# A minibinder on the surface of a hotdog fold thioesterase

The starting design is a helical minibinder of 71 residues that lies across the strands and an adjoining helix of its target, a hotdog fold thioesterase from Pseudomonadota. All structures and binding outcomes described here are computed predictions rather than measurements.

Target sequence: MDMSTGVDVDERAKQCAQAMVARDDASRELGIRLKVIHPGHAIMDMKIKPWMANGDGVCHGGLLFSLADTAMAFASNSRDDSYVAMSASIEFLSSARLGETVTAVAREEHRRGRTATYSVAVTDPSGNRVAQFLGRTYRVRGSVIDGPRSIPK

Starting binder sequence: DSVDDKLEIILEGLANVPDDKLEETIIKLIEKLNGGPLSEENRKIVERIIEDFDKDGFINPSNIKKILRKQ

Predicted complex (target, then binder):
């Protein structure tokens, strides 16, 4: 236990998430919503709209990647240390259909030094696995809650 | 099972739950894990969880942990 904290880690995670939601225009435009935030853990969802369809009539894989990447970002930034995406891979396991809401569950697998690794499972409303994402984040200077003002200009 | 294990089960069980089903699902999951009905005090805590969700747009598990720790 960090004896210097007295910090409510859940309140901190909430504050980080509120700051990120306020600044995340891309996710807002895509309809990506935060459902749950916890240190190292985020659940997000996205309704698949008709314009998201690829040439085969199912959700574009790049938009599934965006959902998973966003879930990793929220999980990774849930302790007020600022992290950015370093690398990621995704496996597309089944199709996601128009009109369905898909859910991404991001979970911290490992954190060491300046890097952390996250797994993100993307599922359809029945719980079927649509995609599996693995990503790595890198800690940068600054505070998630304070945002760009905490980073020297 | 520790409080953290029970919390993970609850949070994962909420992943695909529509917003209008959140309260009843939280109650069902906690009652299943604890093997009995929620106390009046813990039902008030669930009401607070939903109030916070309505305000913030997402669930933060602080109040769920309170229910689990009181077992």
């Amino acid at each position: 236990m960090d004896m210097s904290t007295g910090v409510d880690v859940d309140e901190r995670a909430k504050q980080c998430a509120q700051a990120m939601v306020a600044r995340d225009d891309a996710s807002r435009e895509l309809g990506i919503r935060l459902k749950v935030i916890h240190p190292g853990h985020a659940i997000m969802d996205m309704k698949i709209k008709p314009w998201m369809a690829n040439g085969d009539g199912v959700c574009h894989g790049g938009l599934l990647f965006s959902l998973a990447d966003t879930a990793m970002a929220f999980a990774s930034n849930s302790r007020d240390d600022s992290y950015v995406a370093m690398s990621a891979s995704i496996e597309f396991l089944s199709s996601a259909r128009l009109g369905e809401t898909v859910t991404a569950v991001a979970r911290e697998e490992h954190r060491r030094g300046r890097t952390a690794t996250y797994s993100v499972a993307v599922t359809d409303p029945s719980g079927n696995r649509v995609a599996q994402f693995l990503g790595r984040t890198y800690r940068v200077r600054g505070s998630v809650i304070d945002g760009p003002r905490s980073i020297p200009k | 099972d520790s409080v953290d294990d029970k919390l993970e089960i609850i949070l994962e069980g909420l992943a695909n739950v529509p917003d209008d089903k959140l309260e009843e699902t939280i109650i069902k999951l906690i009652e299943k894990l604890n093997g009995g009905p929620l106390s009046e005090e813990n039902r008030k805590i669930v009401e607070r969880i939903i109030e916070d969700f309505d305000k913030d747009g997402f669930i933060n598990p602080s109040n769920i942990k309170k229910i689990l720790r009181k077992q």

The binder's first helix rests on the target's strands, with Glu8 and Glu12 paired to target Arg107 and a run of backbone groups hydrogen-bonded to target Lys35. In the loop before the binder's fourth helix, Phe58 settles between target helix and strand, while Ile59 pairs its backbone with that strand. The fourth helix faces target Asp10. Each mutant is built on and compared with the reference, the best design up to that point.

## The first and fourth helices

The mutant E8D/L14W/N16F/S62K alters both sides of the site. In the reference, Glu8 pairs with target Arg107, the Leu14 backbone bonds to target Lys35, Asn16 bonds to target Thr103 and Thr123, and Ser62 grazes target Asp10. The modelled interface deteriorates sharply, and the binder cannot be placed reliably. Two new aromatic rings may crowd the strands, although no single mutation can be blamed.

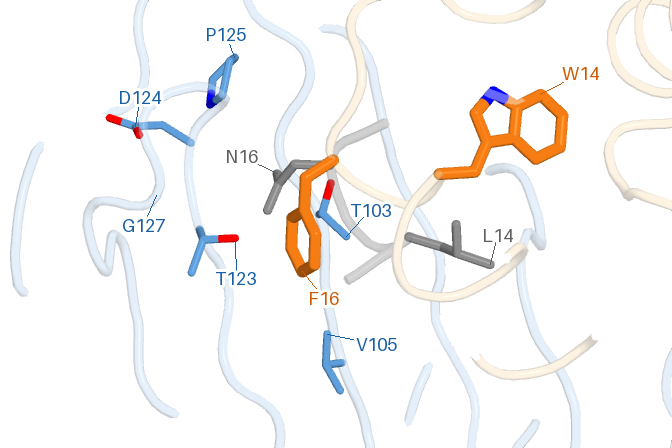
Binder mutations N16F and L14W near target Thr103, Thr123 and Pro125, with old side chains in gray, new ones in orange and target residues in blue. Throughout, dashed lines are the polar contacts of just the one model drawn; the text follows the consensus of the predictions, so the two can differ.

E8L/E12D/K65H replaces both glutamates facing target Arg107, along with the lysine that pairs with target Asp10. The modelled interface is essentially unchanged, and the reference stands. Asp12 keeps the salt bridge and a hydrogen bond to target His41, Leu8 leans against that histidine, and His65 hydrogen-bonds to target Asp10. The new contacts may roughly offset the lost charge pairs.

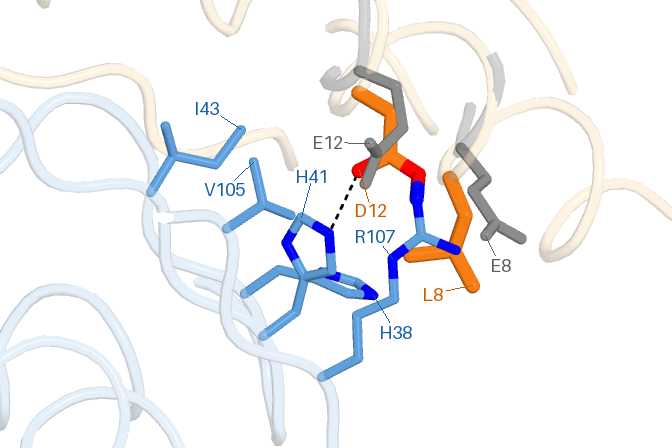
Binder mutations E12D and E8L beside target His38, His41 and Arg107.

In D19Y/D56E/P61N/K65Y, the outgoing Asp19, Asp56 and Lys65 form salt bridges with target Arg33, Lys14 and Asp10 respectively, and Pro61 lies against target Asp10 and His38. A severe deterioration of the modelled interface follows, leaving no dependable binding geometry. Trading charged partners for bulky tyrosines is one plausible cause.

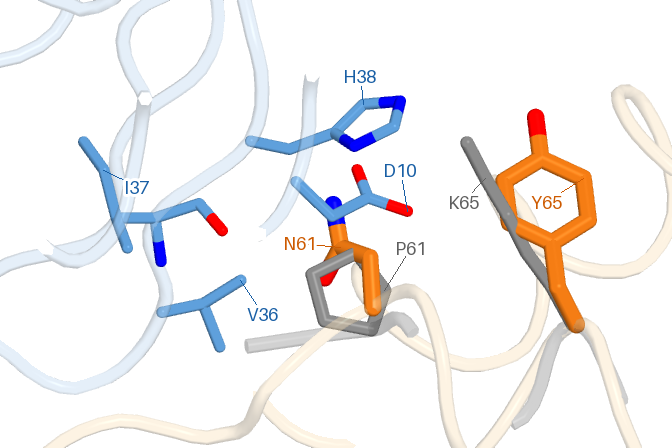
Binder mutations K65Y and P61N, overlaid on the reference pose near target Asp10 and His38.

S62V changes only the serine that brushes target Asp10. The modelled interface deteriorates. Val62 makes fuller contact with the aspartate, and in these surroundings it may shield the carboxylate from water without offering a hydrogen bond in return.

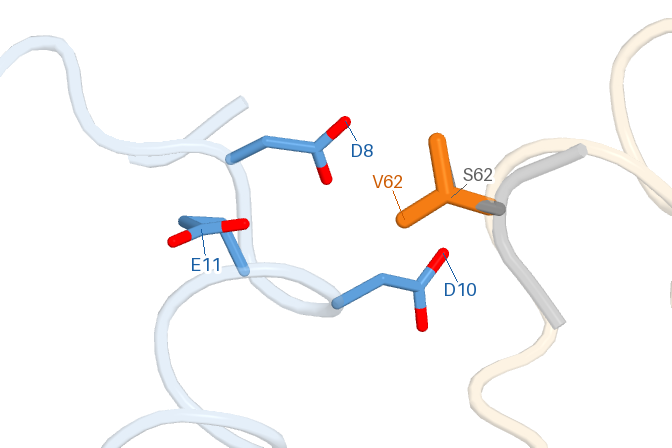
Binder mutation S62V with target Asp8, Asp10 and Glu11.

E12D/A15L/I59H shortens the glutamate at target His41 and Arg107 and replaces two residues whose backbones bond to target Lys35. Of these, Ala15 also contacts target Ile43 and Thr103, and Ile59 bonds to target Ile37. The modelled interface deteriorates greatly, with no trustworthy placement of the binder. Where a backbone approaches so closely, a larger side chain such as Leu15 may lack room.

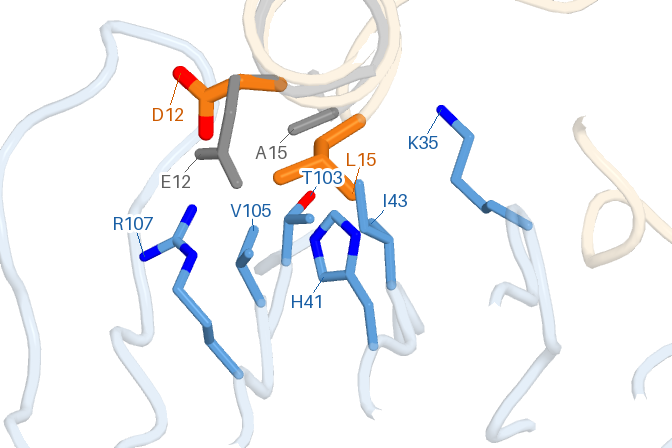
Binder mutations A15L and E12D, overlaid on the reference pose near target Lys35, Ile43 and Arg107.

E12D alone tests the reach of the side chain that engages target His41 and Arg107. The modelled interface holds level, and the mutation is not adopted. Asp12 retains the salt bridge but here loses the bond to the histidine, which suggests that charge matters more than length.

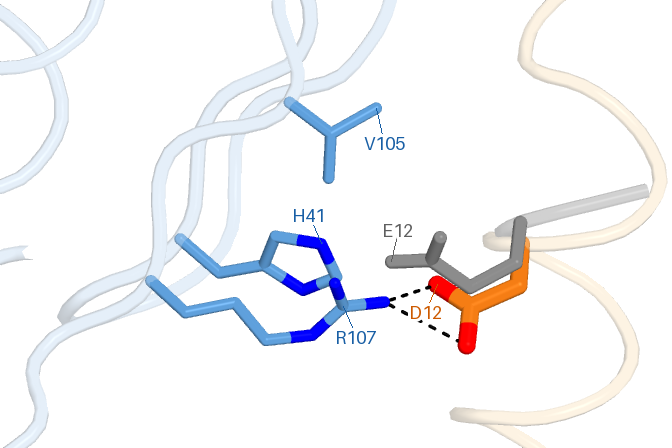
Binder mutation E12D with target His41, Val105 and Arg107.

L7V/L11M/N16D/P61V affects Leu7, which skims target His38, and Leu11, which covers target Val36 and His41. It also replaces Asn16 at target Thr103 and Thr123, and Pro61 at target Asp10 and His38. The modelled interface deteriorates heavily. The binder's position becomes uncertain, so there are no contacts from which to read a cause.

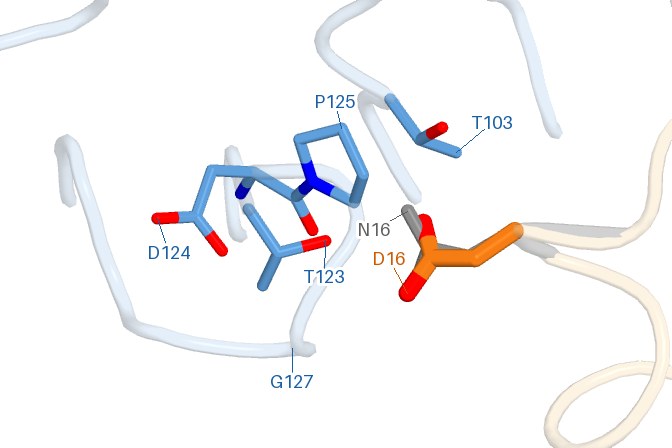
Binder mutation N16D, overlaid on the reference pose near target Thr103, Thr123 and Asp124.

## The strand edge and its flanks

L11I/L14E/F58L/S62R includes the phenylalanine nestled among target Lys14, Ala17, Gln18, Leu34, Lys35 and Ile37. Leu11 meets target Val36 and His41, Leu14 bonds to target Lys35, and Ser62 lies near target Asp10. Deterioration of the modelled interface is large, and no clear docking emerges. Leucine may fill the ring's pocket poorly, though the other mutations could contribute.

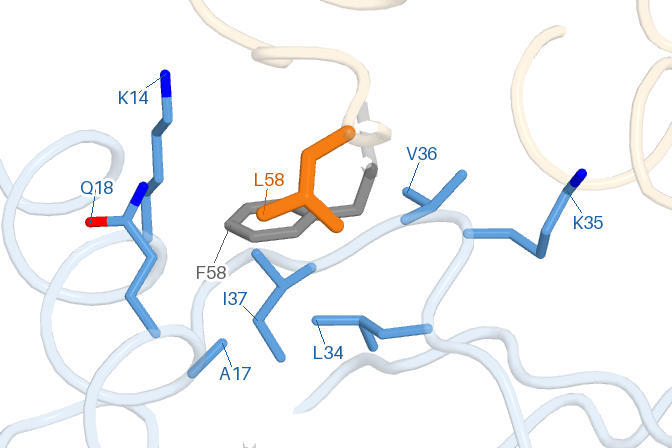
Binder mutation F58L among target Lys14, Ala17, Gln18, Leu34 and Ile37.

E12D/P61S/S62V combines the shortening of Glu12, at target His41 and Arg107, with changes to Pro61, against target Asp10 and His38, and Ser62, at the fringe of that aspartate. The modelled interface improves greatly, and this mutant becomes the reference. Ser61 hydrogen-bonds to both of the proline's former partners, Val62 contacts target Asp10 and Glu11, and Asp12 preserves the glutamate's interactions. Nearby, binder Asp52 takes over the salt bridge to target Lys14 from Asp56, and Leu7 settles against target His38, while Asn60 loses its bond to the backbone of target Asp10. Since E12D alone is neutral and S62V alone is harmful, the gain probably depends on the Ser61 hydroxyl, perhaps in concert with the valine.

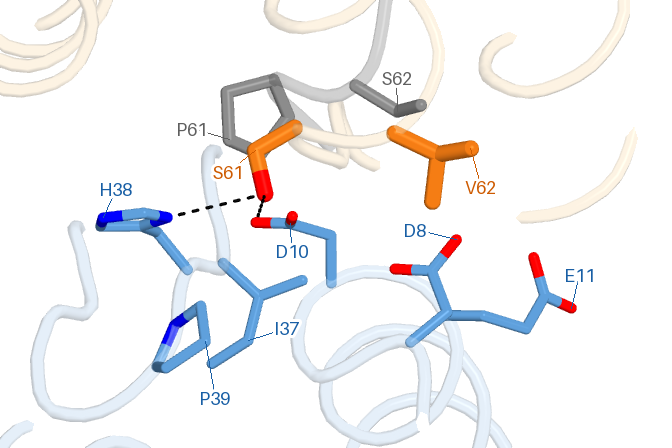
Binder mutations P61S and S62V beside target Asp10, Glu11 and His38.

I59V trims a residue that pairs its backbone with target Lys35 and Ile37 and rests its side chain on target Val36. There is no appreciable change in the modelled interface, and isoleucine stays. Val59 gives up the side-chain contact but keeps the backbone bonds, which appear to be the more important part.

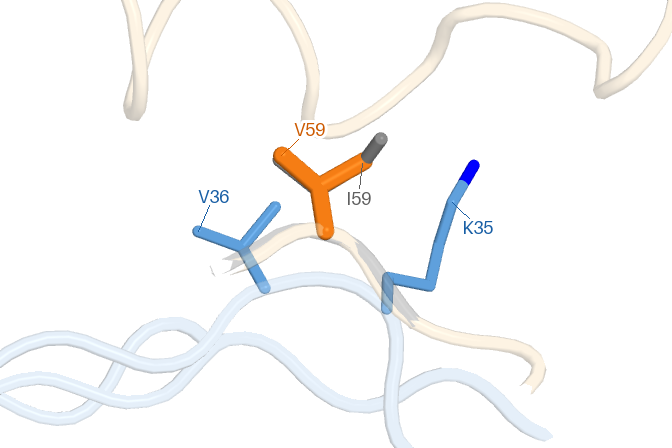
Binder mutation I59V next to target Lys35 and Val36.

K65H replaces the lysine salt-bridged to target Asp10. The modelled interface remains much as it was, so the reference is retained. His65 lies against the same aspartate and hydrogen-bonds to it, apparently an even exchange.

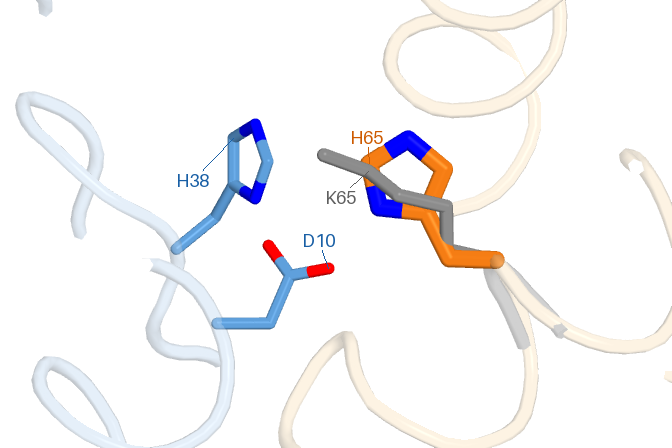
Binder mutation K65H with target Asp10 and His38.

E8L removes one of the acidic partners of target Arg107. The modelled interface improves, and Leu8 is carried into the new reference. It rests against target His41, probably burying nonpolar surface while binder Asp12 remains available to the arginine. The same mutation gave no net gain within E8L/E12D/K65H, so its value seems to depend on context.

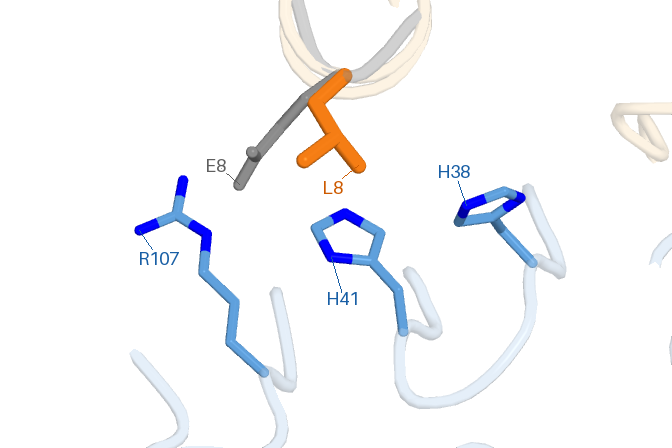
Binder mutation E8L near target His38, His41 and Arg107.

In I10V/N16L/K65H/R69L, Asn16 starts out bonded to target Thr103 and Lys65 paired with target Asp10, whereas Ile10 and Arg69 have no consistent target partner. The result is an improved modelled interface, and all four mutations join the reference. Leu16 lies against target Thr103. His65 bonds to target Asp10 and the backbone of target Thr5, and contacts target Gly6 and Val7. Binder Lys66 also reaches that valine, and Leu69 just brushes it. Wider coverage of the target's N-terminal segment may explain the gain, but K65H was neutral alone and the credit cannot be assigned.

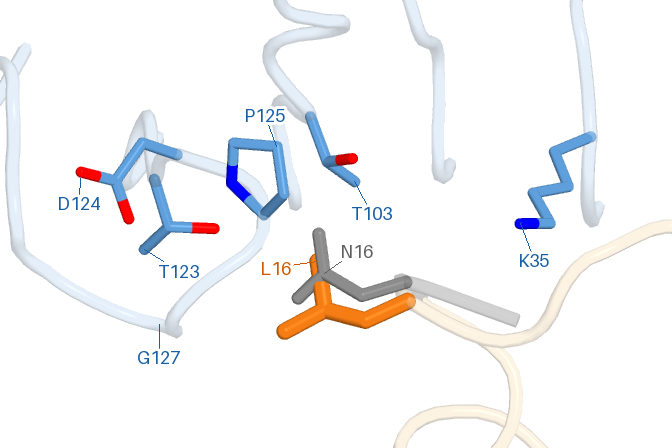
Binder mutation N16L with target Lys35, Thr103 and Thr123.

L14E/D19E/I59M runs along the target's edge strand, where Leu14 bonds to target Lys35, Asp19 pairs with target Arg33, and Ile59 engages target Lys35, Val36 and Ile37. The modelled interface deteriorates drastically, and the binder has no well-defined position. A charge at position 14 or a more flexible side chain at 59 could unsettle the binder backbone that holds this strand.

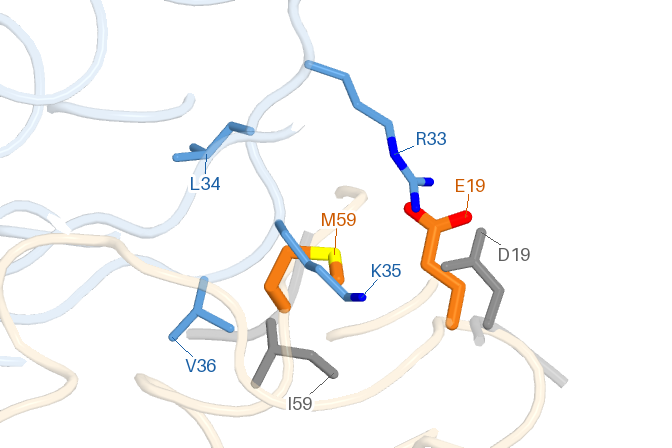
Binder mutations I59M and D19E, overlaid on the reference pose along target Arg33, Leu34, Lys35 and Val36.

V17L enlarges a loop residue that meets the target through a backbone hydrogen bond to Lys35. This causes a steep deterioration of the modelled interface. Leu17 makes no lasting contact, the bonds from binder Leu14 and Ala15 to the same lysine disappear, and His65 leaves target Val7. Valine probably shapes the turn that presents these backbone groups together.

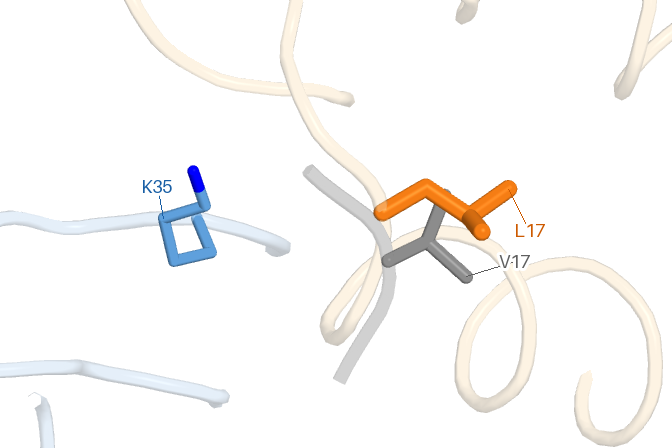
Binder mutation V17L beside target Lys35.

F58L/I59V/K66L changes the ring lodged between target helix and strand, its neighbour over target Val36, and the lysine touching target Val7. The modelled interface deteriorates severely, without a credible bound arrangement. I59V was tolerated earlier and both mutants containing F58L fare badly, so loss of the ring is the leading suspect, although it is never tested alone.

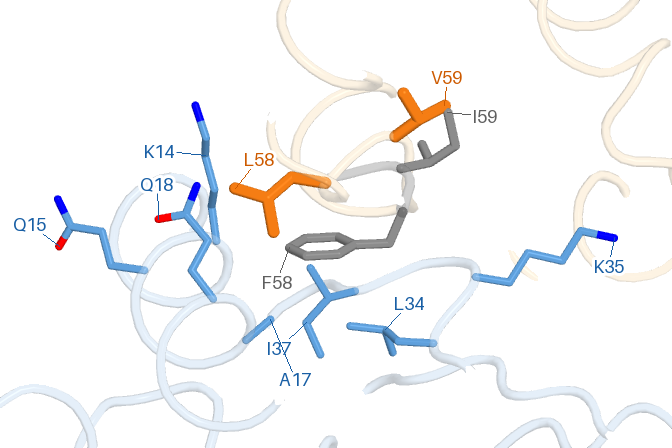
Binder mutations F58L and I59V, overlaid on the reference pose near target Ala17, Gln18, Leu34 and Ile37.

L7K/I59L/L69D replaces Leu7 at target His38, Ile59 on the target's edge strand, and Leu69 at the margin of target Val7. The modelled interface deteriorates markedly. Leu59 keeps the isoleucine's contacts, but Lys7 disengages and Asp69 only grazes target Met1. Binder Leu14 and Ala15 release target Lys35, and Leu16 leaves target Thr103. The new charges or the altered branching at 59 may shift the first helix.

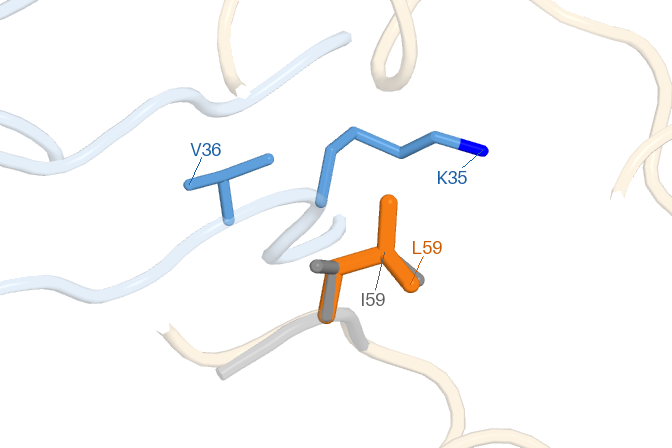
Binder mutation I59L with target Lys35 and Val36.

## The acidic end of the target helix

V62W places a large aromatic residue where valine contacts target Asp10 and Glu11. A pronounced deterioration of the modelled interface results. Trp62 meets target Val7 and Asp10, binder His65 loses its contact with that valine, and target Lys14 returns from binder Asp52 to Asp56. The ring seems too bulky to preserve the seating of the fourth helix.

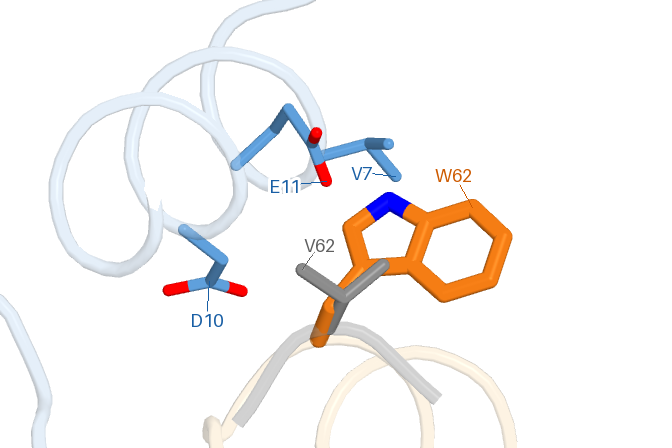
Binder mutation V62W among target Val7, Asp10 and Glu11.

V62E substitutes an acid for the same valine at target Asp10 and Glu11. The modelled interface again deteriorates sharply. Glu62 touches target Val7 and Asp10 but sits close to the negative charge of target Glu11, and target Lys14 once more switches to binder Asp56. Repulsion probably compounds the poor fit of a longer side chain.

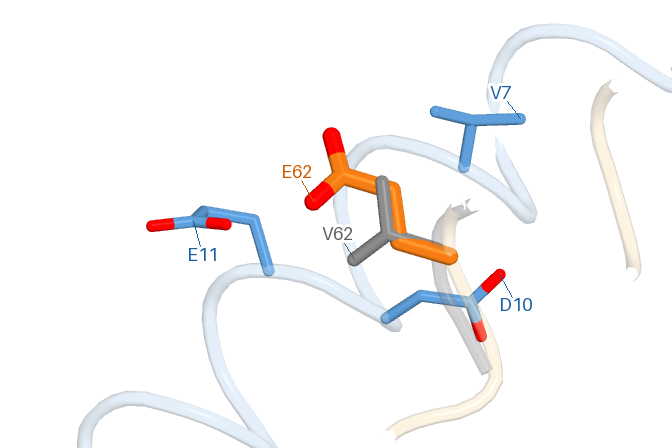
Binder mutation V62E among target Val7, Asp10 and Glu11.

## The interface as a whole

The best design carries E8L/I10V/E12D/N16L/P61S/S62V/K65H/R69L. Its interface is predicted with confidence and is greatly improved over that of the starting design.

Final binder sequence: DSVDDKLLIVLDGLALVPDDKLEETIIKLIEKLNGGPLSEENRKIVERIIEDFDKDGFINSVNIHKILLKQ

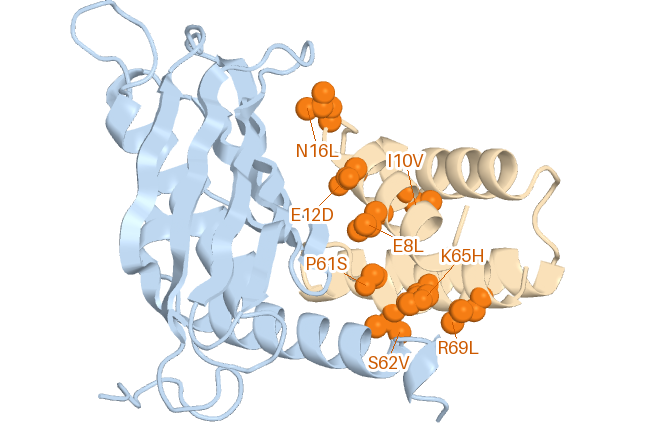
The final complex, with the target in pale blue, the binder in pale orange and side chains that differ from the start as orange spheres.

The predictions favor a binder that holds the target's edge strand through its own backbone. Binder positions 14, 15 and 17 converge on target Lys35, with valine preferred to leucine at 17. Position 59, as isoleucine or valine, pairs with target Lys35 and Ile37, and Phe58 fills the neighbouring pocket. On the first helix, the favored pattern is leucine at 7, 8 and 11 over target Val36, His38 and His41, with either acid at 12 for target Arg107. Binder Asp19 and Asp52 supply counter-charges for target Arg33 and Lys14.

Around target Asp10, the predictions favor a small hydrogen-bonding serine at binder position 61 together with a compact valine at 62, and accept lysine or histidine at 65. They disfavor bulk or negative charge at 62, and valine there while proline remains at 61. Replacing binder Leu11, Leu14, Ala15, Asp19 or Phe58 also looks risky, although that evidence comes only from combined mutations.